Student: Which surface does the minibinder cover on our target, the N-terminal domain of the thiol:disulfide interchange protein DsbD from an Acidobacteriota bacterium?

The target is: MAAVGLCGVLTSRAQGQTLAPKPGSLRHISVEPGQSAPDVAPGATLTLFAEVTPAAGVHVYAPGAKAFDFIPVSIVLTPNASISAGNPRFPPAQTSPPGALDEKVPIYGKAFRISQPVLVRPTVKRGEVLTISGTVNYQACDDRLCYPPSSVPVHWTVSVK

The starting binder is: MSLSEEELEEYARKLEEIYRDYGLDIDDPAMFRFFFRSPRLFFPGLTEADFERIIAEVRRRLR

Tutor: Mostly loops, around target L19 to H28, F68 to F70, A100, L101 and D142 to P148. No binder here has been made or tested; structures and binding effects are all predictions.

Student: The starting binder has no reliable pose, so its contacts are unknown. How would you categorise E7D+L8F in helix 1?

Tutor: Affinity-enhancing, as predicted, and both are kept. D7 forms a salt bridge with target R144, while F8 makes no lasting contact. The charge pair may anchor the helix, but neither substitution is tried alone.

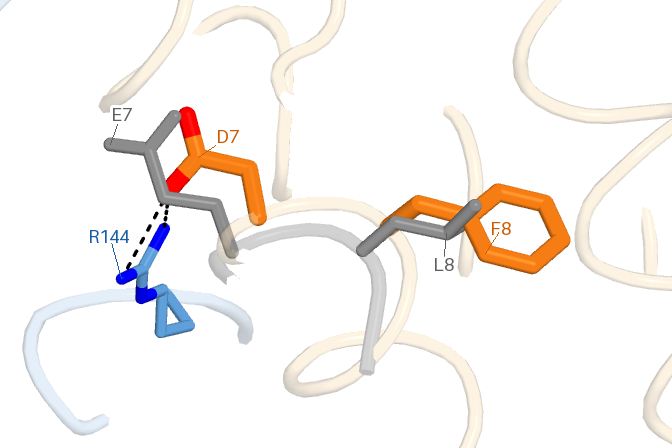
E7D+L8F near target R144, with old side chains gray, new ones orange and target residues blue. Only one of the repeated predictions is pictured each time, with dashes for its possible hydrogen bonds; only those that persist from model to model count as bonds in the text.

Student: In helix 2, F34 rests against target Y147 and P148. Is binding preserved, improved or reduced following F34M?

Tutor: Predicted binding is reduced. M34 loses those contacts and the pose shifts toward target A20 to K22, breaking binder S38's hydrogen bond to the target C146 backbone. The ring may steady this particular pose.

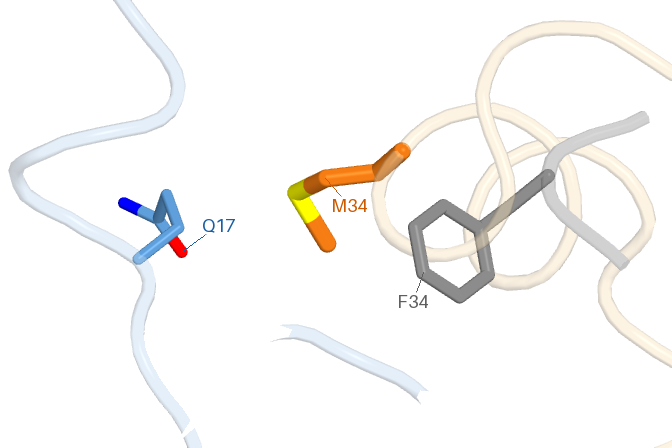
F34M near target Q17, with the old binder laid onto the new pose.

Student: Loop residue G23 grazes target K22. Does G23S sacrifice binding strength?

Tutor: Yes, predicted strength falls. Serine still only grazes K22, but binder S38 lets go of target C146. Glycine may allow a turn that serine strains.

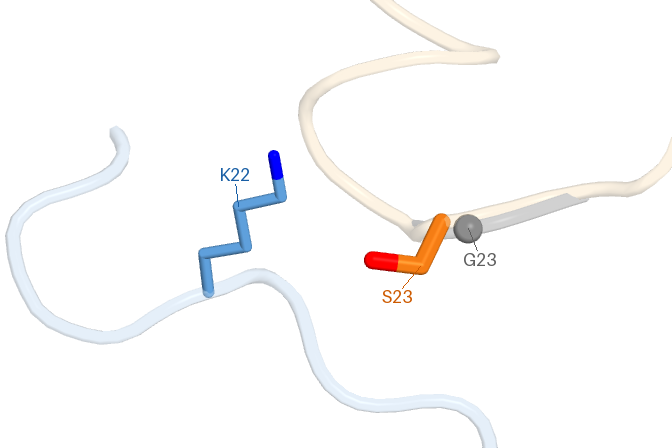
G23S near target K22, with the old binder laid onto the new pose.

Student: Y11 lies against target R144 and L145 and hydrogen-bonds to the R144 backbone; L41 contacts target F70 and L101. Is binding worse or better with Y11R+L41M?

Tutor: Far worse in the prediction, with no reliable pose left. An arginine beside target R144 could be repelled, though this pair cannot separate the two effects.

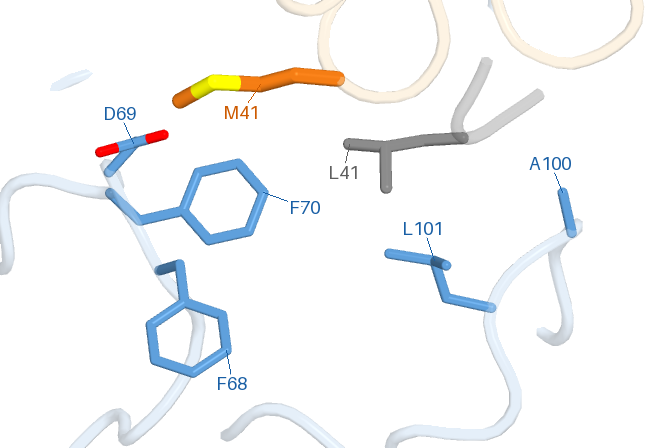
L41M laid onto the earlier pose, among target F68, D69, F70, A100 and L101.

Student: P39, in helix 2, only brushes target R144. Is P39I predicted to improve on the best design so far?

Tutor: Yes, an improvement, and it carries forward. I39 packs against target L145, as binder K14 now does, although a few other contacts lapse. Isoleucine probably gives that leucine a better hydrophobic partner, and removing proline may regularise the helix.

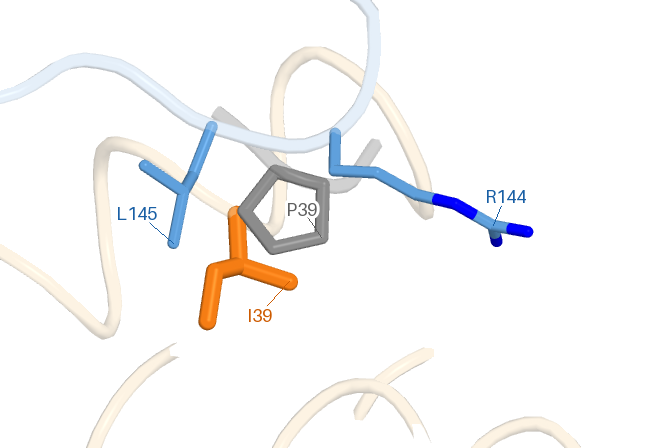
P39I beside target R144 and L145.

Student: With I39 present, F34 touches target C146, Y147 and P148. Could F34M here cost the binder some grip?

Tutor: No, the modelled grip tightens, so M34 stays. It touches only P148, which binder I18 also regains. The contacts don't fully explain the reversal; perhaps I39 steadies the pose enough to make the ring dispensable.

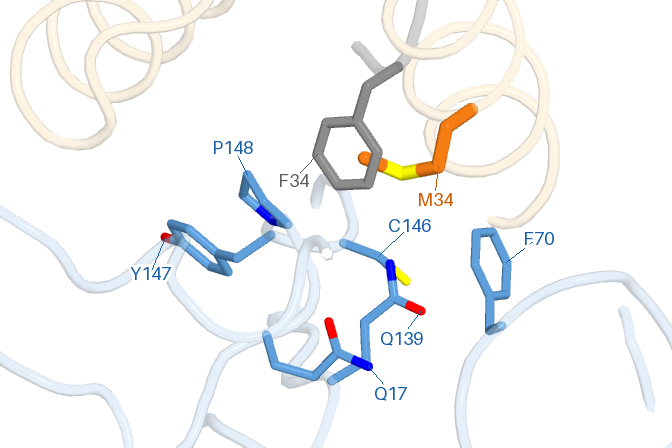
F34M with target Q17, F70, Q139, C146, Y147 and P148.

Student: Y22, in helix 1, lies against target L19, P21 and P148. Which category fits Y22A?

Tutor: Affinity-reducing, by prediction. A22 touches target L26 instead, and binder I18 loses P148. Alanine seems too small to span the patch that the ring covers.

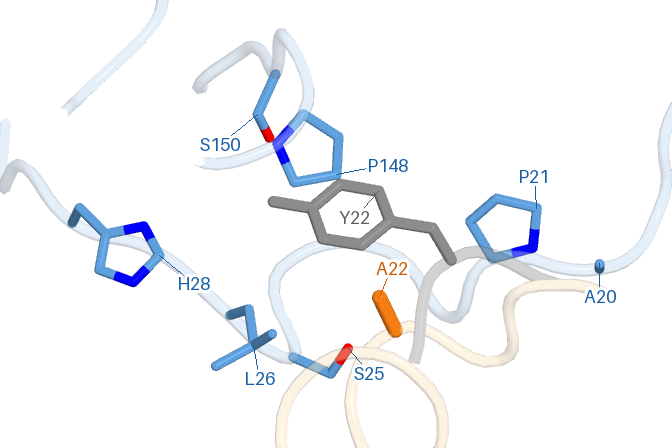
Y22A with target A20, P21, S25, L26, H28, P148 and S150.

Student: K14 forms a salt bridge with target D142, hydrogen-bonds to Y147 and packs against R144 and L145. Binder S38 sits against target C146, bonding to its backbone. Does K14Y+S38Y preserve, improve or reduce binding?

Tutor: It greatly reduces predicted binding, leaving no credible pose. Losing the charge pair or crowding C146 with a ring could each be responsible.

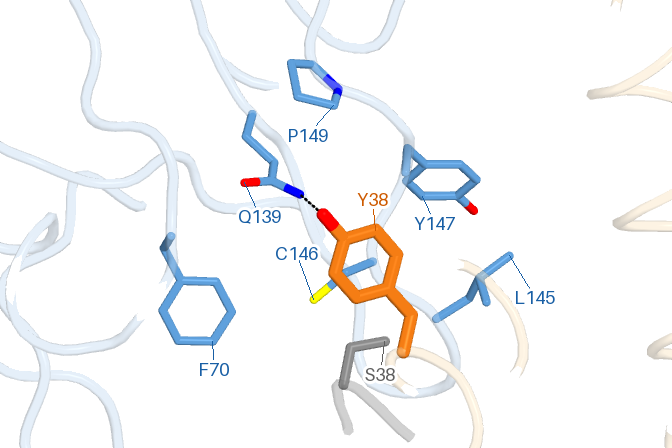
S38Y with target F70, Q139, L145, C146, Y147 and P149.

Student: E6, in helix 1, has no stable target contact. Does E6A sacrifice strength?

Tutor: No, predicted strength is preserved. Alanine makes no contact either, which probably explains it. Without a gain, E6 stays.

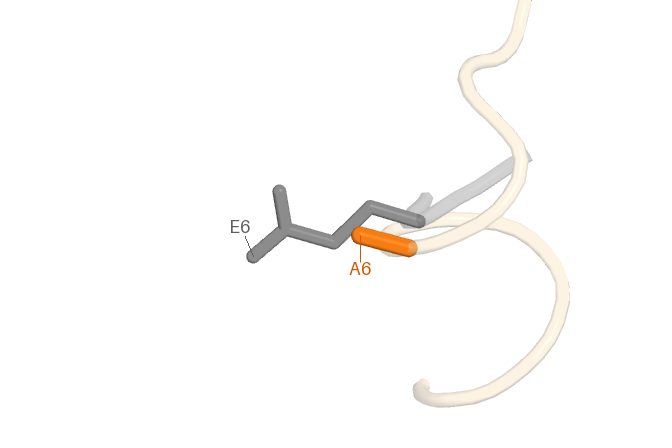
E6A, with no target residue close enough to draw.

Student: E10 skims target R144, and Y22 covers target L19, P21 and P148. Is E10P+Y22M worse or better?

Tutor: Worse, as modelled. P10 makes no steady contact, M22 retains only P148, and binder D7's salt bridge disappears. Proline may distort helix 1 and methionine covers less than tyrosine, so either could contribute.

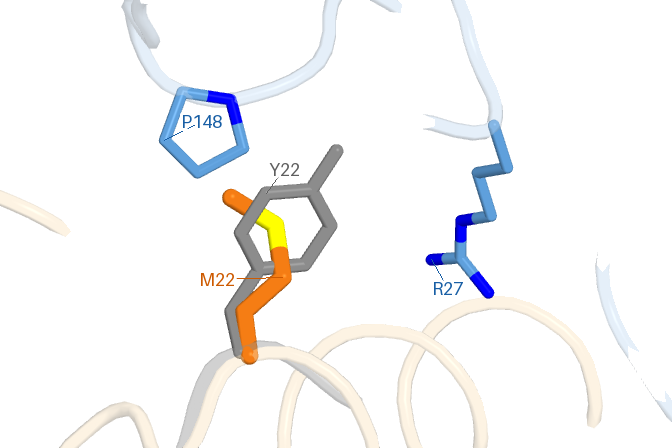
Y22M near target R27 and P148, with the old binder laid onto the new pose.

Student: F32 has no lasting target contact, while L41 touches target F70. Would F32Q+L41M improve on the best design so far?

Tutor: No, the prediction is roughly equal, and neither is kept. Q32 stays off the interface, and M41 reaches target F68 as well as F70. One flexible hydrophobic side chain apparently replaces another.

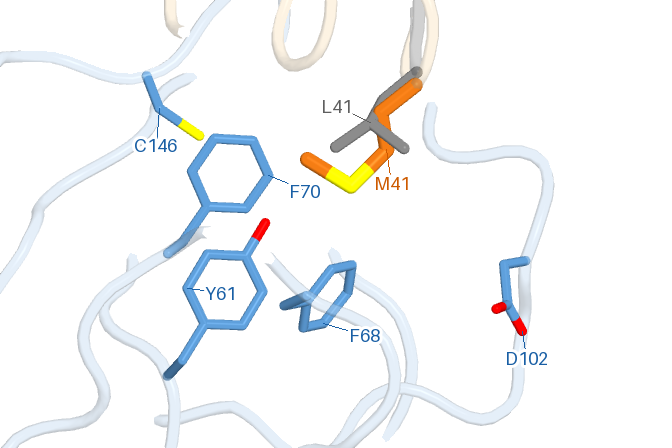
L41M with target Y61, F68, F70, D102 and C146.

Student: Loop residue S2 holds no target contact, and L41 is against target F70. Could S2G+L41M loosen the grip?

Tutor: No, the predicted grip stays as before, so neither is adopted. G2 remains free; M41 keeps F70 and adds a backbone hydrogen bond with target L101. Methionine's tolerance here suggests that Y11R drove the earlier collapse, albeit in a different background.

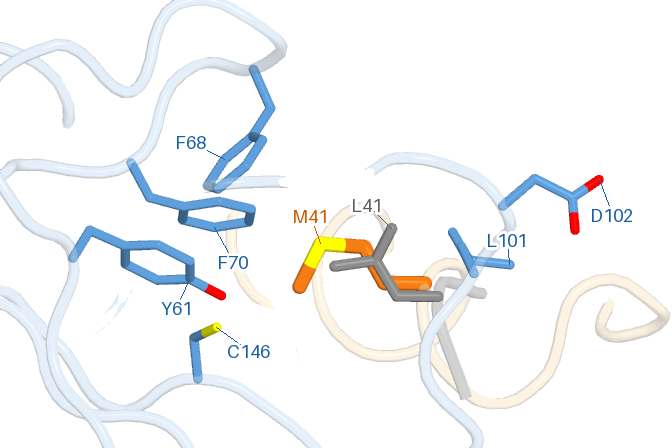
L41M with target Y61, F68, F70, L101, D102 and C146.

Student: I18 contacts target L145, Y147 and P148; F42 contacts target A100 and D143 to L145. How do you classify I18L+F42T?

Tutor: Affinity-neutral in the model, and not retained. L18 keeps L145 and Y147, while T42 trades packing for a hydrogen bond to the target D143 backbone. Binder Y11 and K14 lose their hydrogen bonds, so the contacts don't readily explain the tie.

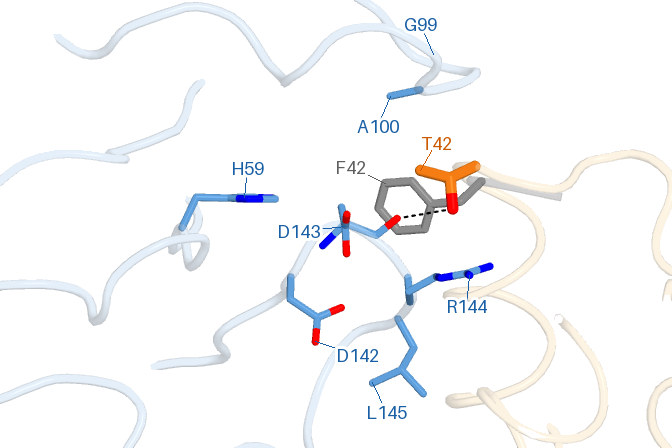
F42T with target H59, G99, A100 and D142 to L145.

Student: F35, in helix 2, rests on target P148. Is binding preserved, improved or reduced by F35Y?

Tutor: Reduced, according to the prediction. Y35 only brushes target C146 to P148, and binder S38 loses its hold on C146. The added hydroxyl may fit poorly in this close, largely nonpolar spot.

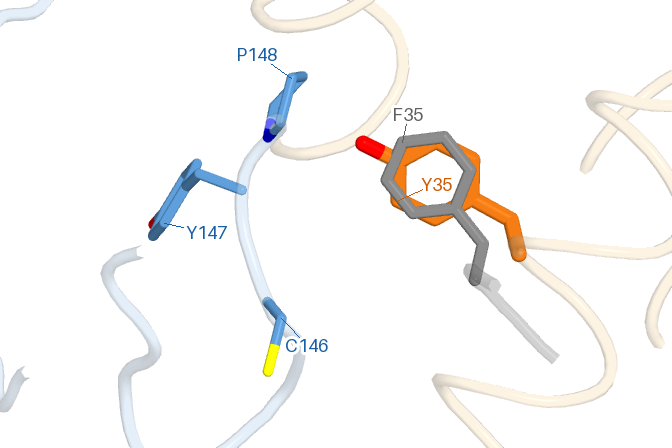
F35Y beside target C146, Y147 and P148.

Student: S38 nestles against target C146, hydrogen-bonding to its backbone. Does S38N sacrifice strength?

Tutor: Yes, computed strength drops. Asparagine keeps both interactions, but binder L15 loses target L145. The larger side chain may nudge the helices out of place, which would also fit the S38Y variant.

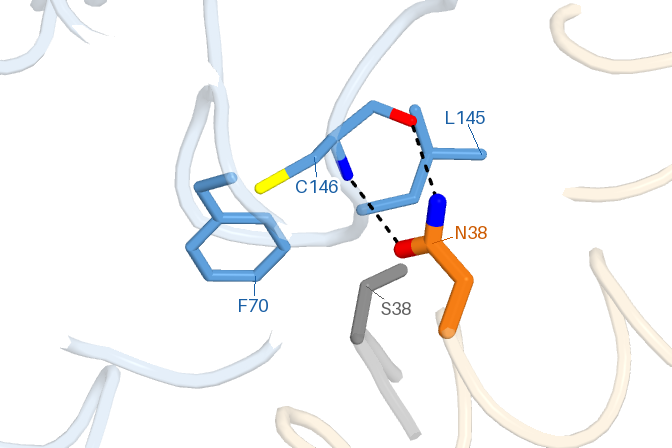
S38N with target F70, L145 and C146.

Student: R20 grazes target K22, and loop residue P44 leans on target L101. Is R20Q+P44E worse or better?

Tutor: Neither; predicted binding is about unchanged, and both are left out. The new residues make no steady contacts, suggesting that these peripheral ones matter little.

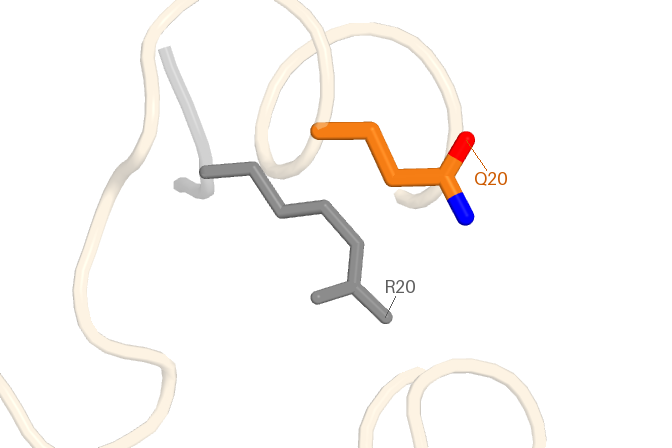
R20Q, with no target residue near enough to draw.

Student: Which design is best overall?

Tutor: The one carrying E7D+L8F+F34M+P39I, with a confident pose and far better predicted binding than the start.

Its sequence is: MSLSEEDFEEYARKLEEIYRDYGLDIDDPAMFRMFFRSIRLFFPGLTEADFERIIAEVRRRLR

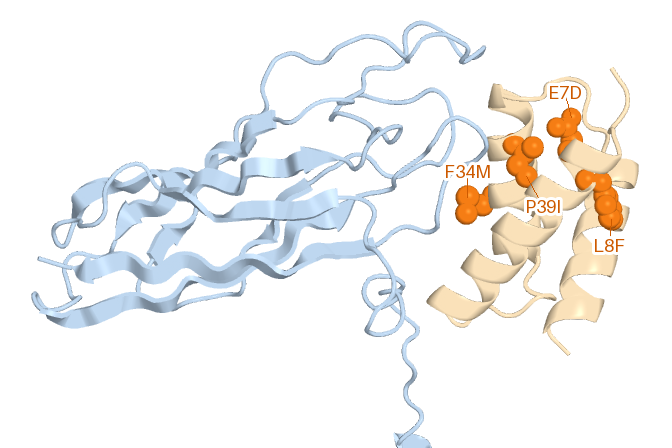
The final complex, with the target pale blue, the binder pale orange and side chains that differ from the start as orange spheres.

Student: What does this target want from a binder?

Tutor: The predictions favor a close fit around target D142 to P148. Binder L15, I18 and I39 give target L145 aliphatic partners, while binder Y22, F35 and, with I39 present, M34 cover target P148. Binder D7 and K14 offer opposite charges to target R144 and D142, and the binder's Y11 and small S38 hydrogen-bond to the loop's backbone. Alongside, binder R37 pairs with target D69, and leucine or methionine at 41 suits target F70.

They disfavor enlarging binder G23 or S38, adding a hydroxyl to F35 and trimming Y22. Arginine at 11, proline at 10 and tyrosine at 14 are also suspect, though each is seen only alongside another substitution.